# Shaping a minibinder against MsrA

A proline at the start of a helix offers its rigid, nonpolar ring to a binder on the surface of peptide methionine sulfoxide reductase MsrA. The binder here is a 63-residue miniprotein. Every structure and binding outcome below comes from computation, with nothing measured.

Target sequence: MNPSQSPSHTPDSRRREVATLGGGCFWCTEAVFNEICGVETVVSGYSGGELANPTYQQVSTGTTGHAEVVQITFNPDQISFRELLDVFFATHDPTTRNRQGADVGPQYRSIILYHTLDQKETAEAVITELNTANLWSAPIVTEVEPFQVFYPAEAYHHDYFKRNPRQPYCQLVIAPKIAKVRKKQGVKLKAV

Starting binder: MKKLSELDFTEEDLEILRKALSEEEAKVFAKLSGDPSYTAEDLPEPLIEKLRKTGLYESLKRR

A model of the two together, with the target as the first chain:
């Protein structure tokens, strides 16, 4: 069955797709994606490893195989998965294996956990395009793996940026990333 | 002495941090300030020296 582009292709405010992305500390990733029109929810958590029901402490050991990720529910008629990946790659360093800046460990690795073959193909195409564009001094090492299971993080971690606006991590690390997103991204952003 | 993670940083505190620390030093400070085991005295000496020059180090110790 072919997906039809017309006459049924009209925006549907109820359409939802899910993406699962890891790009370092999930406080940062959560805050970035919460800025974007078409994104309904962003939930911080753990995925990509084998340990069931992990705690933050367990994941922080770097031994569980889990990455810190966000699971994004979005309306694909308002923002595409490709556009989410454009934001994703613009807002972290995808060239450092098992690390994101000062956050060292496999829990901070760059990873895309695809939910569909279309997502896999899109991720691979974006990575190829970005590597060809030579935007970084090293090739992209982002893992592209099938999604298996998502474990939500503890409640303390949810909406961390909004709930802790004066914490130095929020103002010295997260806020500059938000500013870059709002200054340079071609996607529609939520009102401030 | 309170842990850094328990402190309420003011806008003035944050502005001092932005001006006194390099981008990399600010990220280190930010990470350690979220760690519940750290007080101001536990910061690396190079950070302490820069913050002492601004008066912020002594201010953090008094809180």
């Amino acid at each position: 069955m072919n997906p039809s582009q017309s006459p049924s292709h009209t925006p549907d405010s109820r359409r939802r797709e899910v993406a699962t992305l890891g790009g370092g500390c999930f406080w940062c990733t959560e805050a970035v994606f919460n800025e974007i029109c078409g994104v309904e929810t962003v939930v911080s958590g753990y995925s990509g490893g084998e340990l069931a029901n992990p705690t933050y402490q367990q994941v922080s050991t770097g031994t569980t195989g889990h990455a810190e990720v966000v699971q994004i529910t979005f309306n694909p008629d308002q923002i595409s998965f490709r556009e989410l990946l454009d934001v994703f790659f613009a807002t972290h360093d995808p060239t450092t294996r098992n690390r994101q800046g000062a956050d060292v460990g496999p829990q901070y690795r760059s990873i895309i956990l695809y939910h569909t073959l279309d997502q896999k193909e899109t991720a691979e195409a974006v990575i190829t395009e970005l590597n060809t564009a030579n935007l970084w001094s090293a090739p992209i090492v982002t893992e592209v793996e099938p999604f298996q299971v998502f474990y939500p993080a503890e409640a303390y971690h949810h909406d961390y940026f909004k709930r802790n606006p004066r914490q130095p991590y929020c103002q010295l690390v997260i806020a500059p990333k938000i500013a870059k997103v709002r200054k340079k991204q071609g996607v529609k952003l939520k009102a401030v | 002495m309170k842990k850094l993670s328990e402190l309420d940083f003011t806008e003035e505190d944050l502005e001092i941090l932005r001006k006194a620390l390099s981008e990399e030093e600010a990220k280190v400070f930010a990470k350690l300030s979220g760690d519940p085991s750290y007080t101001a005295e536990d910061l690396p000496e190079p950070l302490i020296e820069k913050l002492r020059k601004t008066g912020l180090y002594e201010s953090l110790k008094r809180r």

That proline is the target's Pro168, which the binder meets with a loop and the second of its helices, while its first helix lies against target Gln171 and Leu172. Each candidate is built from and compared with the reference, the best design so far, initially the starting binder.

## Leu14Phe

Binder Leu14, in helix 1, rests against target Gln171. What happens when phenylalanine takes its place?

Prediction: The candidate is a far better predicted binder and becomes the reference. Phe14 keeps the Gln171 contact and reaches target Arg166, Gln167, Pro168 and Leu172. Its broad ring probably covers surface that leucine leaves open.

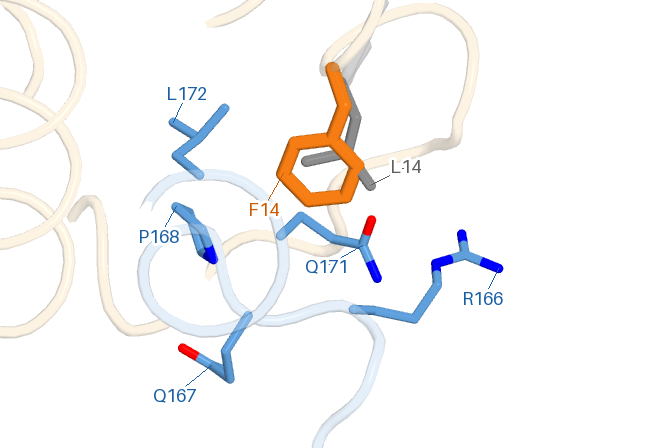
Leu14Phe, with the old side chain in gray, the new in orange, and target Arg166, Gln167, Pro168, Gln171 and Leu172 in blue. Throughout, dashed lines are the polar contacts of just the one model drawn; a bond that most other predictions lack is treated as absent in the text.

## Phe9Trp

In the binder's loop, Phe9 lies on target Pro168 and makes a backbone hydrogen bond with Arg166. Does tryptophan's larger ring matter?

Prediction: The two designs are about level in silico, so the reference stays. Trp9 still meets Pro168, but it finds no new partner and the hydrogen bond is absent.

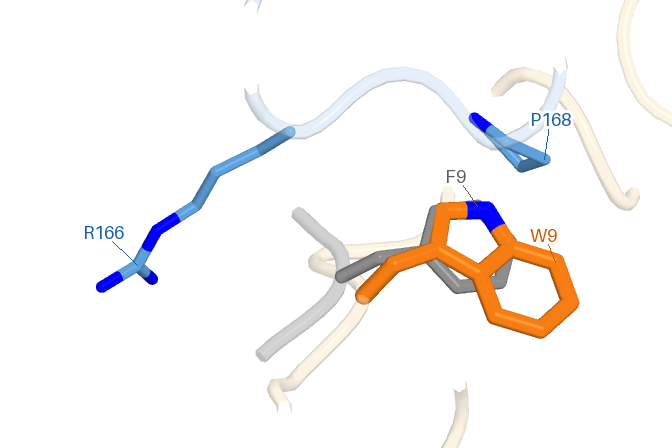
Phe9Trp beside target Arg166 and Pro168.

## Thr10Glu

Thr10, in the same binder loop, only grazes target Arg166. How does a negatively charged glutamate fare?

Prediction: Modelled binding is essentially unchanged, and the replacement is not kept. Glu10 forms a salt bridge with Arg166, but the pairing may only repay the cost of drawing both charges away from water.

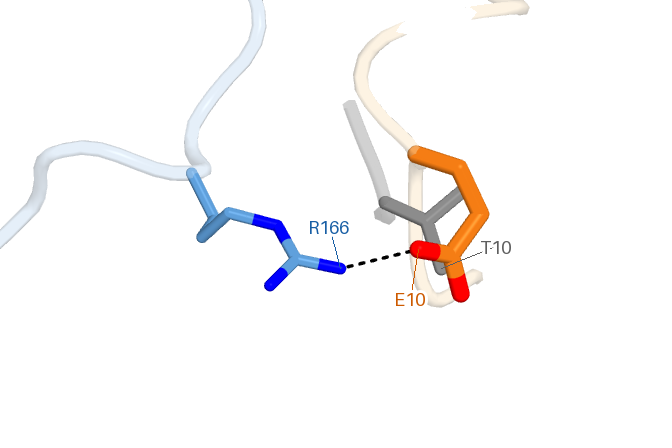
Thr10Glu beside target Arg166.

## Leu17Pro

Binder Leu17, in helix 1, sits against target Leu172. What does proline do here?

Prediction: This candidate greatly underperforms the reference in silico. No reliable bound arrangement emerges. Proline lacks the backbone hydrogen that a helix needs, so it probably distorts helix 1 while removing a nonpolar contact.

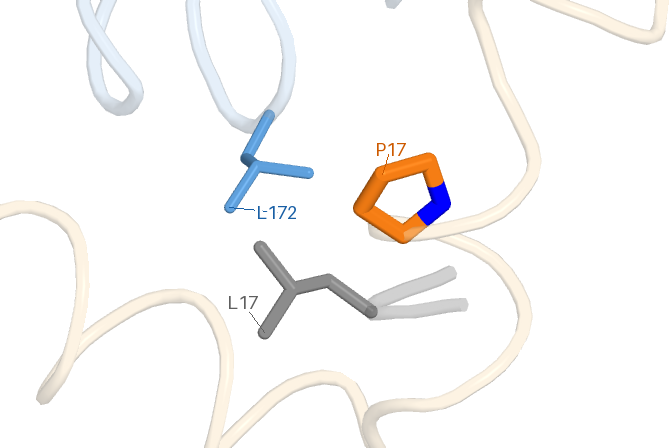
Leu17Pro laid onto the reference pose, near target Leu172.

## Phe14Leu/Ser33Asp

Binder Phe14 spans target Arg166, Gln167, Pro168, Gln171 and Leu172, while Ser33 in binder helix 2 touches Pro168. What if they become leucine and aspartate?

Prediction: The result is a far poorer predicted binder, whose placement on the target is uncertain. Giving up the phenylalanine ring could explain this alone, so the effect of a charge at position 33 remains unknown.

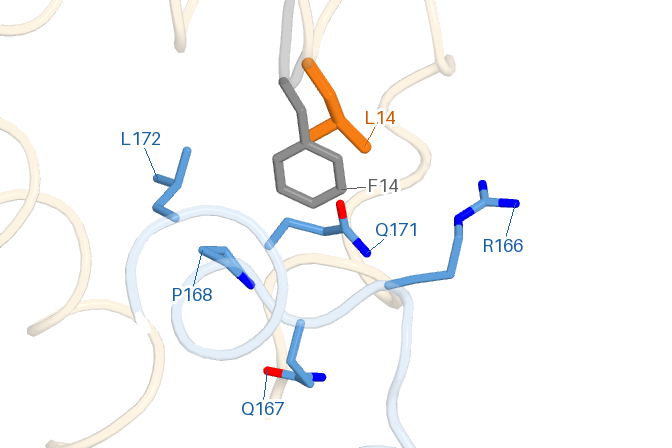
Phe14Leu laid onto the reference pose, near target Arg166, Gln167, Pro168, Gln171 and Leu172.

## Ala30Glu

Ala30, in binder helix 2, contacts target Pro168, Tyr169 and Leu172. How does glutamate compare?

Prediction: It underperforms in silico by a wide margin. The binder has no dependable pose, plausibly because a long, charged side chain is pushed into a tight, largely nonpolar space.

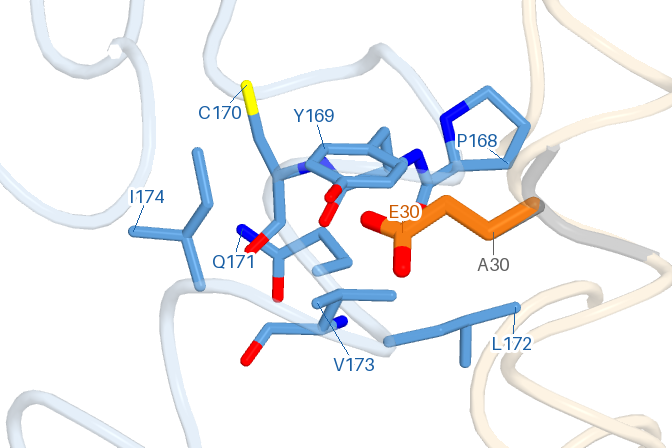
Ala30Glu laid onto the reference pose, along target Pro168 through Ile174.

## Arg18Asn/Lys31Arg

Binder Arg18, in helix 1, hydrogen-bonds to target Gln171. Binder Lys31, in helix 2, bonds to the backbone of target Ala102 and forms a salt bridge with Asp103. What follows from asparagine and arginine at these positions?

Prediction: The pair makes a much poorer predicted binder. Asn18 merely brushes target Leu172, and Arg31 keeps the salt bridge without the backbone bond. The lost hydrogen bonds may contribute, but neither replacement can be singled out.

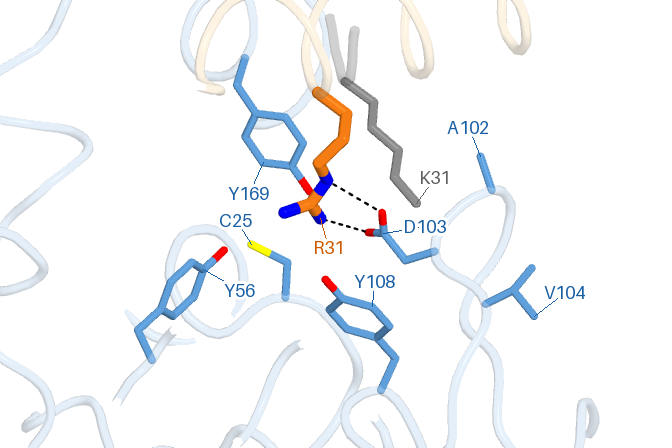
Lys31Arg among target residues including Ala102, Asp103, Tyr108 and Tyr169.

## Ala30Met

Binder Ala30 points its methyl group toward target Pro168, Tyr169 and Leu172. What about methionine, which is long but uncharged?

Prediction: In silico, the candidate falls far behind the reference and cannot be placed with confidence. Since glutamate and methionine fare alike, size is the likely shared problem.

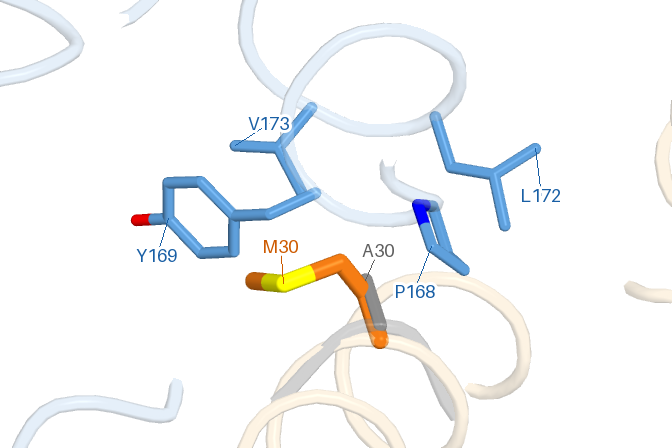
Ala30Met laid onto the reference pose, near target Pro168, Tyr169, Leu172 and Val173.

## Arg18Asn/Lys31Tyr

Binder Arg18 bonds to target Gln171, and binder Lys31 to target Ala102 and Asp103. What happens when asparagine at 18 is paired with tyrosine at 31?

Prediction: This combination heavily underperforms in silico. Asn18 hydrogen-bonds to the Gln171 backbone, while Tyr31 bonds to Asp103 and leans on target Tyr169. Binder Lys27 picks up target Gln100, Ala102 and Asp103, but binder Ala30 loses target Leu172. These mixed changes do not clearly explain the drop.

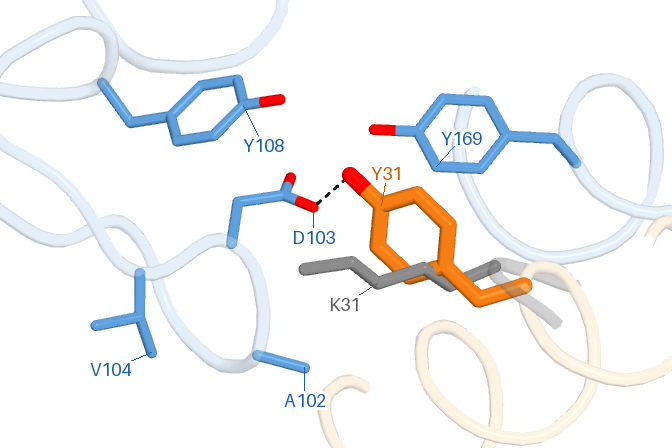
Lys31Tyr near target Ala102, Asp103, Val104, Tyr108 and Tyr169.

## Phe14Met

The ring of binder Phe14 covers target Arg166, Gln167, Pro168, Gln171 and Leu172. How does flexible methionine do in its place?

Prediction: Methionine gives a poorer predicted binder. Met14 loses Arg166 and Gln167, and the pose shifts, with binder Lys31 trading target Ala102 for Tyr108 and Tyr169. As with leucine, a side chain without a ring seems to cover this patch less fully.

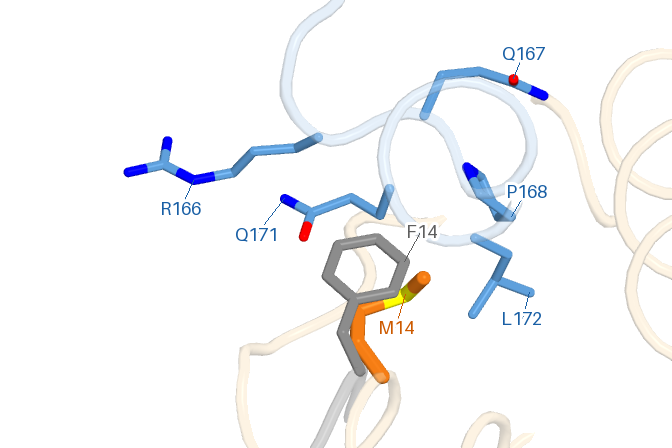
Phe14Met against target Arg166, Gln167, Pro168, Gln171 and Leu172.

## Leu17His/Phe29Arg

Binder Leu17 touches target Leu172, and Phe29 in binder helix 2 touches both Leu172 and Pro168. What do histidine and arginine bring?

Prediction: Computed binding is far poorer, with no trustworthy pose. Polar groups probably suit this nonpolar patch badly and may disturb the binder's own core, though the two effects cannot be separated.

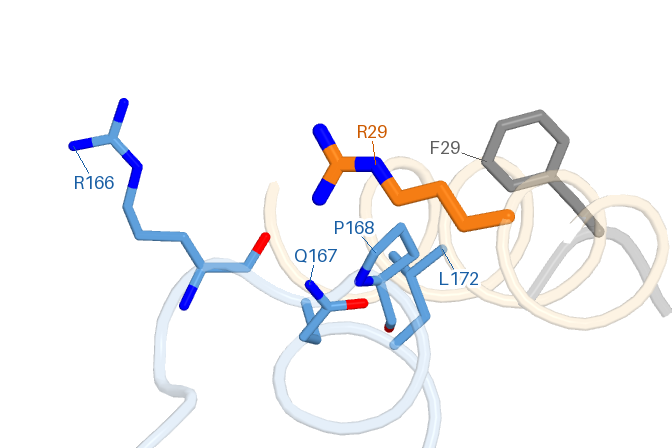
Phe29Arg laid onto the reference pose, near target Arg166, Gln167, Pro168 and Leu172.

## Lys27Ser

Lys27, in binder helix 2, lies against target Val173. What comes of shortening it to serine?

Prediction: The candidate outperforms the reference in silico and takes its place. Ser27 only skims target Ala102 and Val173, and binder Lys31 now rests on Ala102 instead of bonding to its backbone. The contacts offer no clear explanation, although removing a positive charge near Lys31 might help.

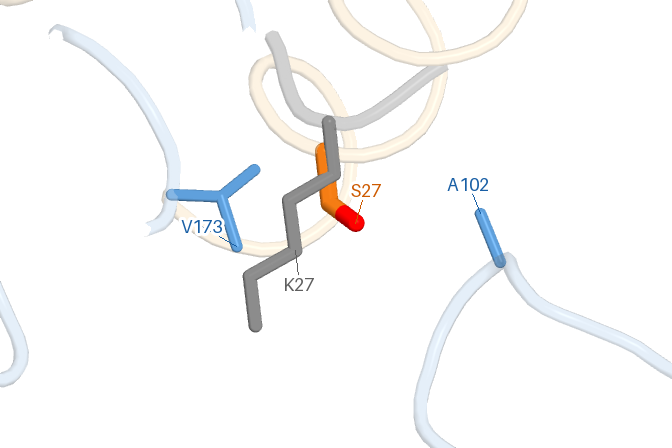
Lys27Ser beside target Ala102 and Val173.

## Ser33Trp

Binder Ser33 touches target Pro168 from helix 2. How does tryptophan fare there?

Prediction: It yields a far poorer predicted binder. Trp33 contacts target Gln167 and Pro168, and binder Phe9 gains a backbone bond to target Arg166, but binder Ala30 loses target Leu172. The bulky ring may prop helix 2 away from its seat.

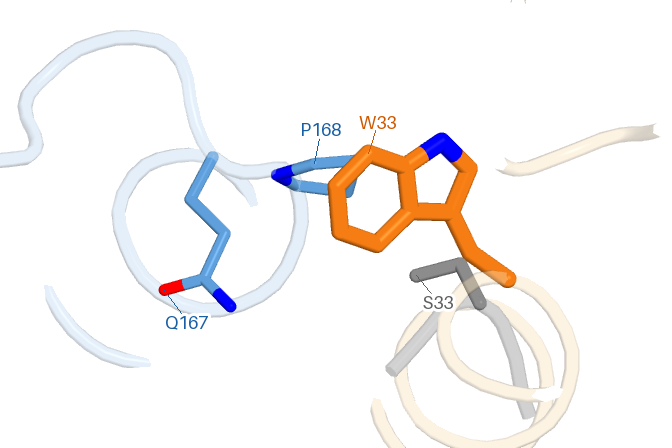
Ser33Trp beside target Gln167 and Pro168.

## Arg18Pro

In the current reference, binder Arg18 makes only glancing contact with target Gln171 and Leu172. What is the effect of proline?

Prediction: The candidate underperforms sharply in silico. Pro18 settles against Leu172, and binder Phe9 and Lys31 regain hydrogen bonds to target Arg166 and Ala102, respectively. These contacts do not account for the loss, which more likely reflects strain in helix 1.

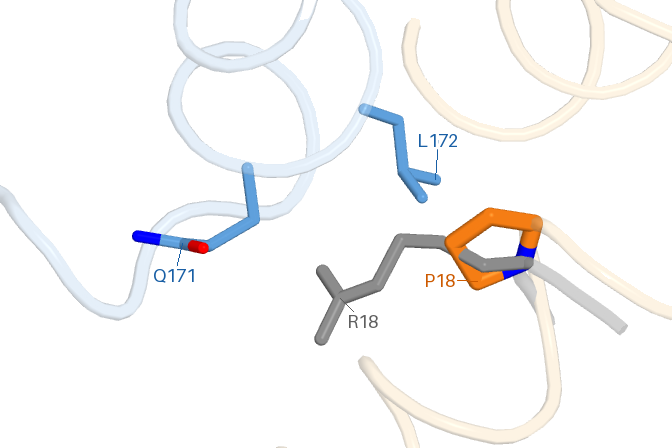
Arg18Pro beside target Gln171 and Leu172.

## Phe9Trp/Gly34Leu

Binder Phe9 rests on target Pro168, while Gly34 in binder helix 2 has no consistent partner on the target. What happens with tryptophan and leucine?

Prediction: Together they far outperform the reference in silico, and both are carried forward. Trp9 stays on Pro168, while Leu34 reaches target Trp27, Gln167 and Tyr169. Binder Phe29 gains contact with Pro168, binder Lys31 bonds to target Tyr108, and binder Ser33 makes a backbone bond with Gln167. Because Phe9Trp alone is neutral in an earlier reference, Leu34 probably supplies most of the gain by covering aromatic surface.

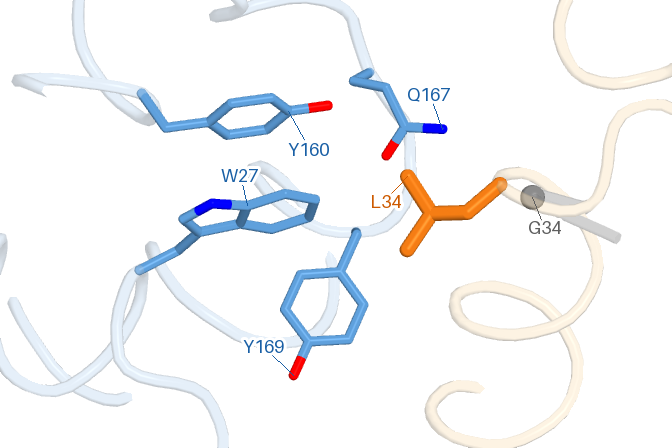
Gly34Leu among target Trp27, Tyr160, Gln167 and Tyr169.

## Ser27Phe/Ser33Met

Binder Ser27 lightly brushes target Ala102 and Val173. Binder Ser33 hydrogen-bonds to target Gln167 and touches Pro168. How do larger, nonpolar side chains compare?

Prediction: This is a much poorer predicted binder. Phe27 spreads over target Gln100 through Asp103, Tyr169 and Val173, but Met33 lacks the Gln167 bonds. Binder Phe29 also loses Pro168, and binder Leu34 loses Gln167. Either replacement, or both, may crowd helix 2.

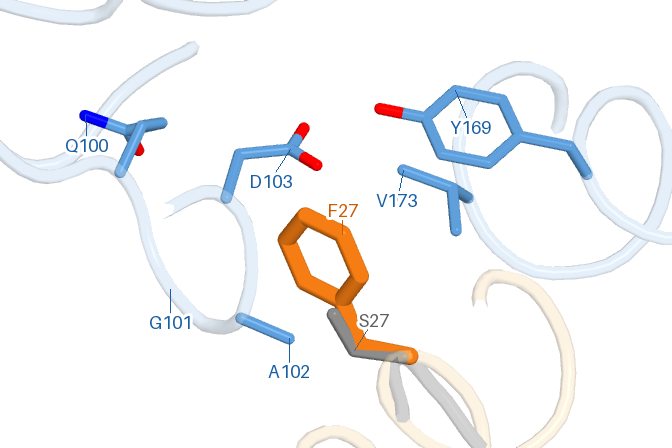
Ser27Phe near target Gln100 through Asp103, Tyr169 and Val173.

## Ala30Met alongside Leu34

With Leu34 now in the binder, its Ala30 contacts target Tyr169 and Leu172. How does methionine behave in this setting?

Prediction: Again it greatly underperforms in silico, leaving the bound arrangement unresolved. The space apparently remains too small for it.

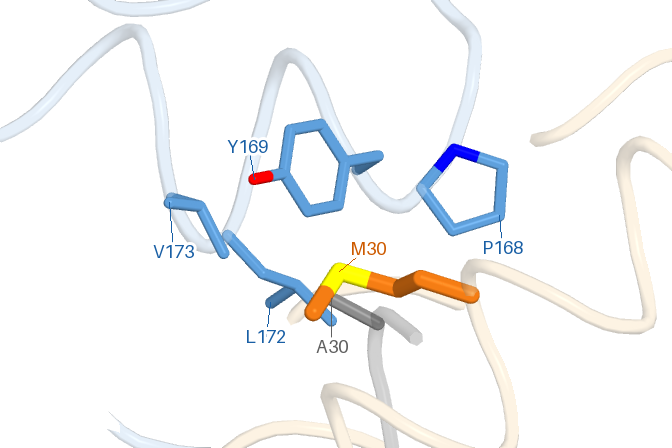
Ala30Met laid onto the reference pose, beside target Pro168, Tyr169, Leu172 and Val173.

## What the predictions favor

The best design carries Phe9Trp/Leu14Phe/Lys27Ser/Gly34Leu. It is a far better predicted binder than the start, and its interface is modelled with confidence.

Final binder: MKKLSELDWTEEDFEILRKALSEEEASVFAKLSLDPSYTAEDLPEPLIEKLRKTGLYESLKRR

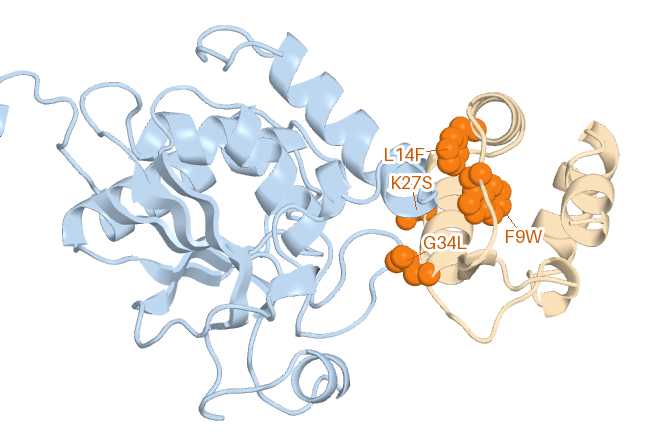
The final complex, with the target in pale blue, the binder in pale orange and side chains that differ from the start as orange spheres.

The predictions favor nonpolar cover around target Pro168, Tyr169 and Leu172. On the binder, that means an aromatic ring at 14, leucine at 17, phenylalanine at 29 and leucine at 34, reaching toward target Trp27. Either phenylalanine or tryptophan appears to serve at 9.

Small side chains are favored where binder helix 2 approaches the target: alanine at 30 and serine at 27 and 33, with Ser33 hydrogen-bonding to target Gln167. Polar contacts line the edge, where binder Lys31 meets target Asp103 and Tyr108, binder Arg18 meets target Gln171, and binder Glu11 pairs with target Arg166. Their individual worth is less certain.

The predictions argue against proline at binder positions 17 and 18, bulk at 30 and 33, and probably polar side chains at 17 and 29. Added contacts alone do not ensure better predicted binding, especially when neighboring residues lose theirs.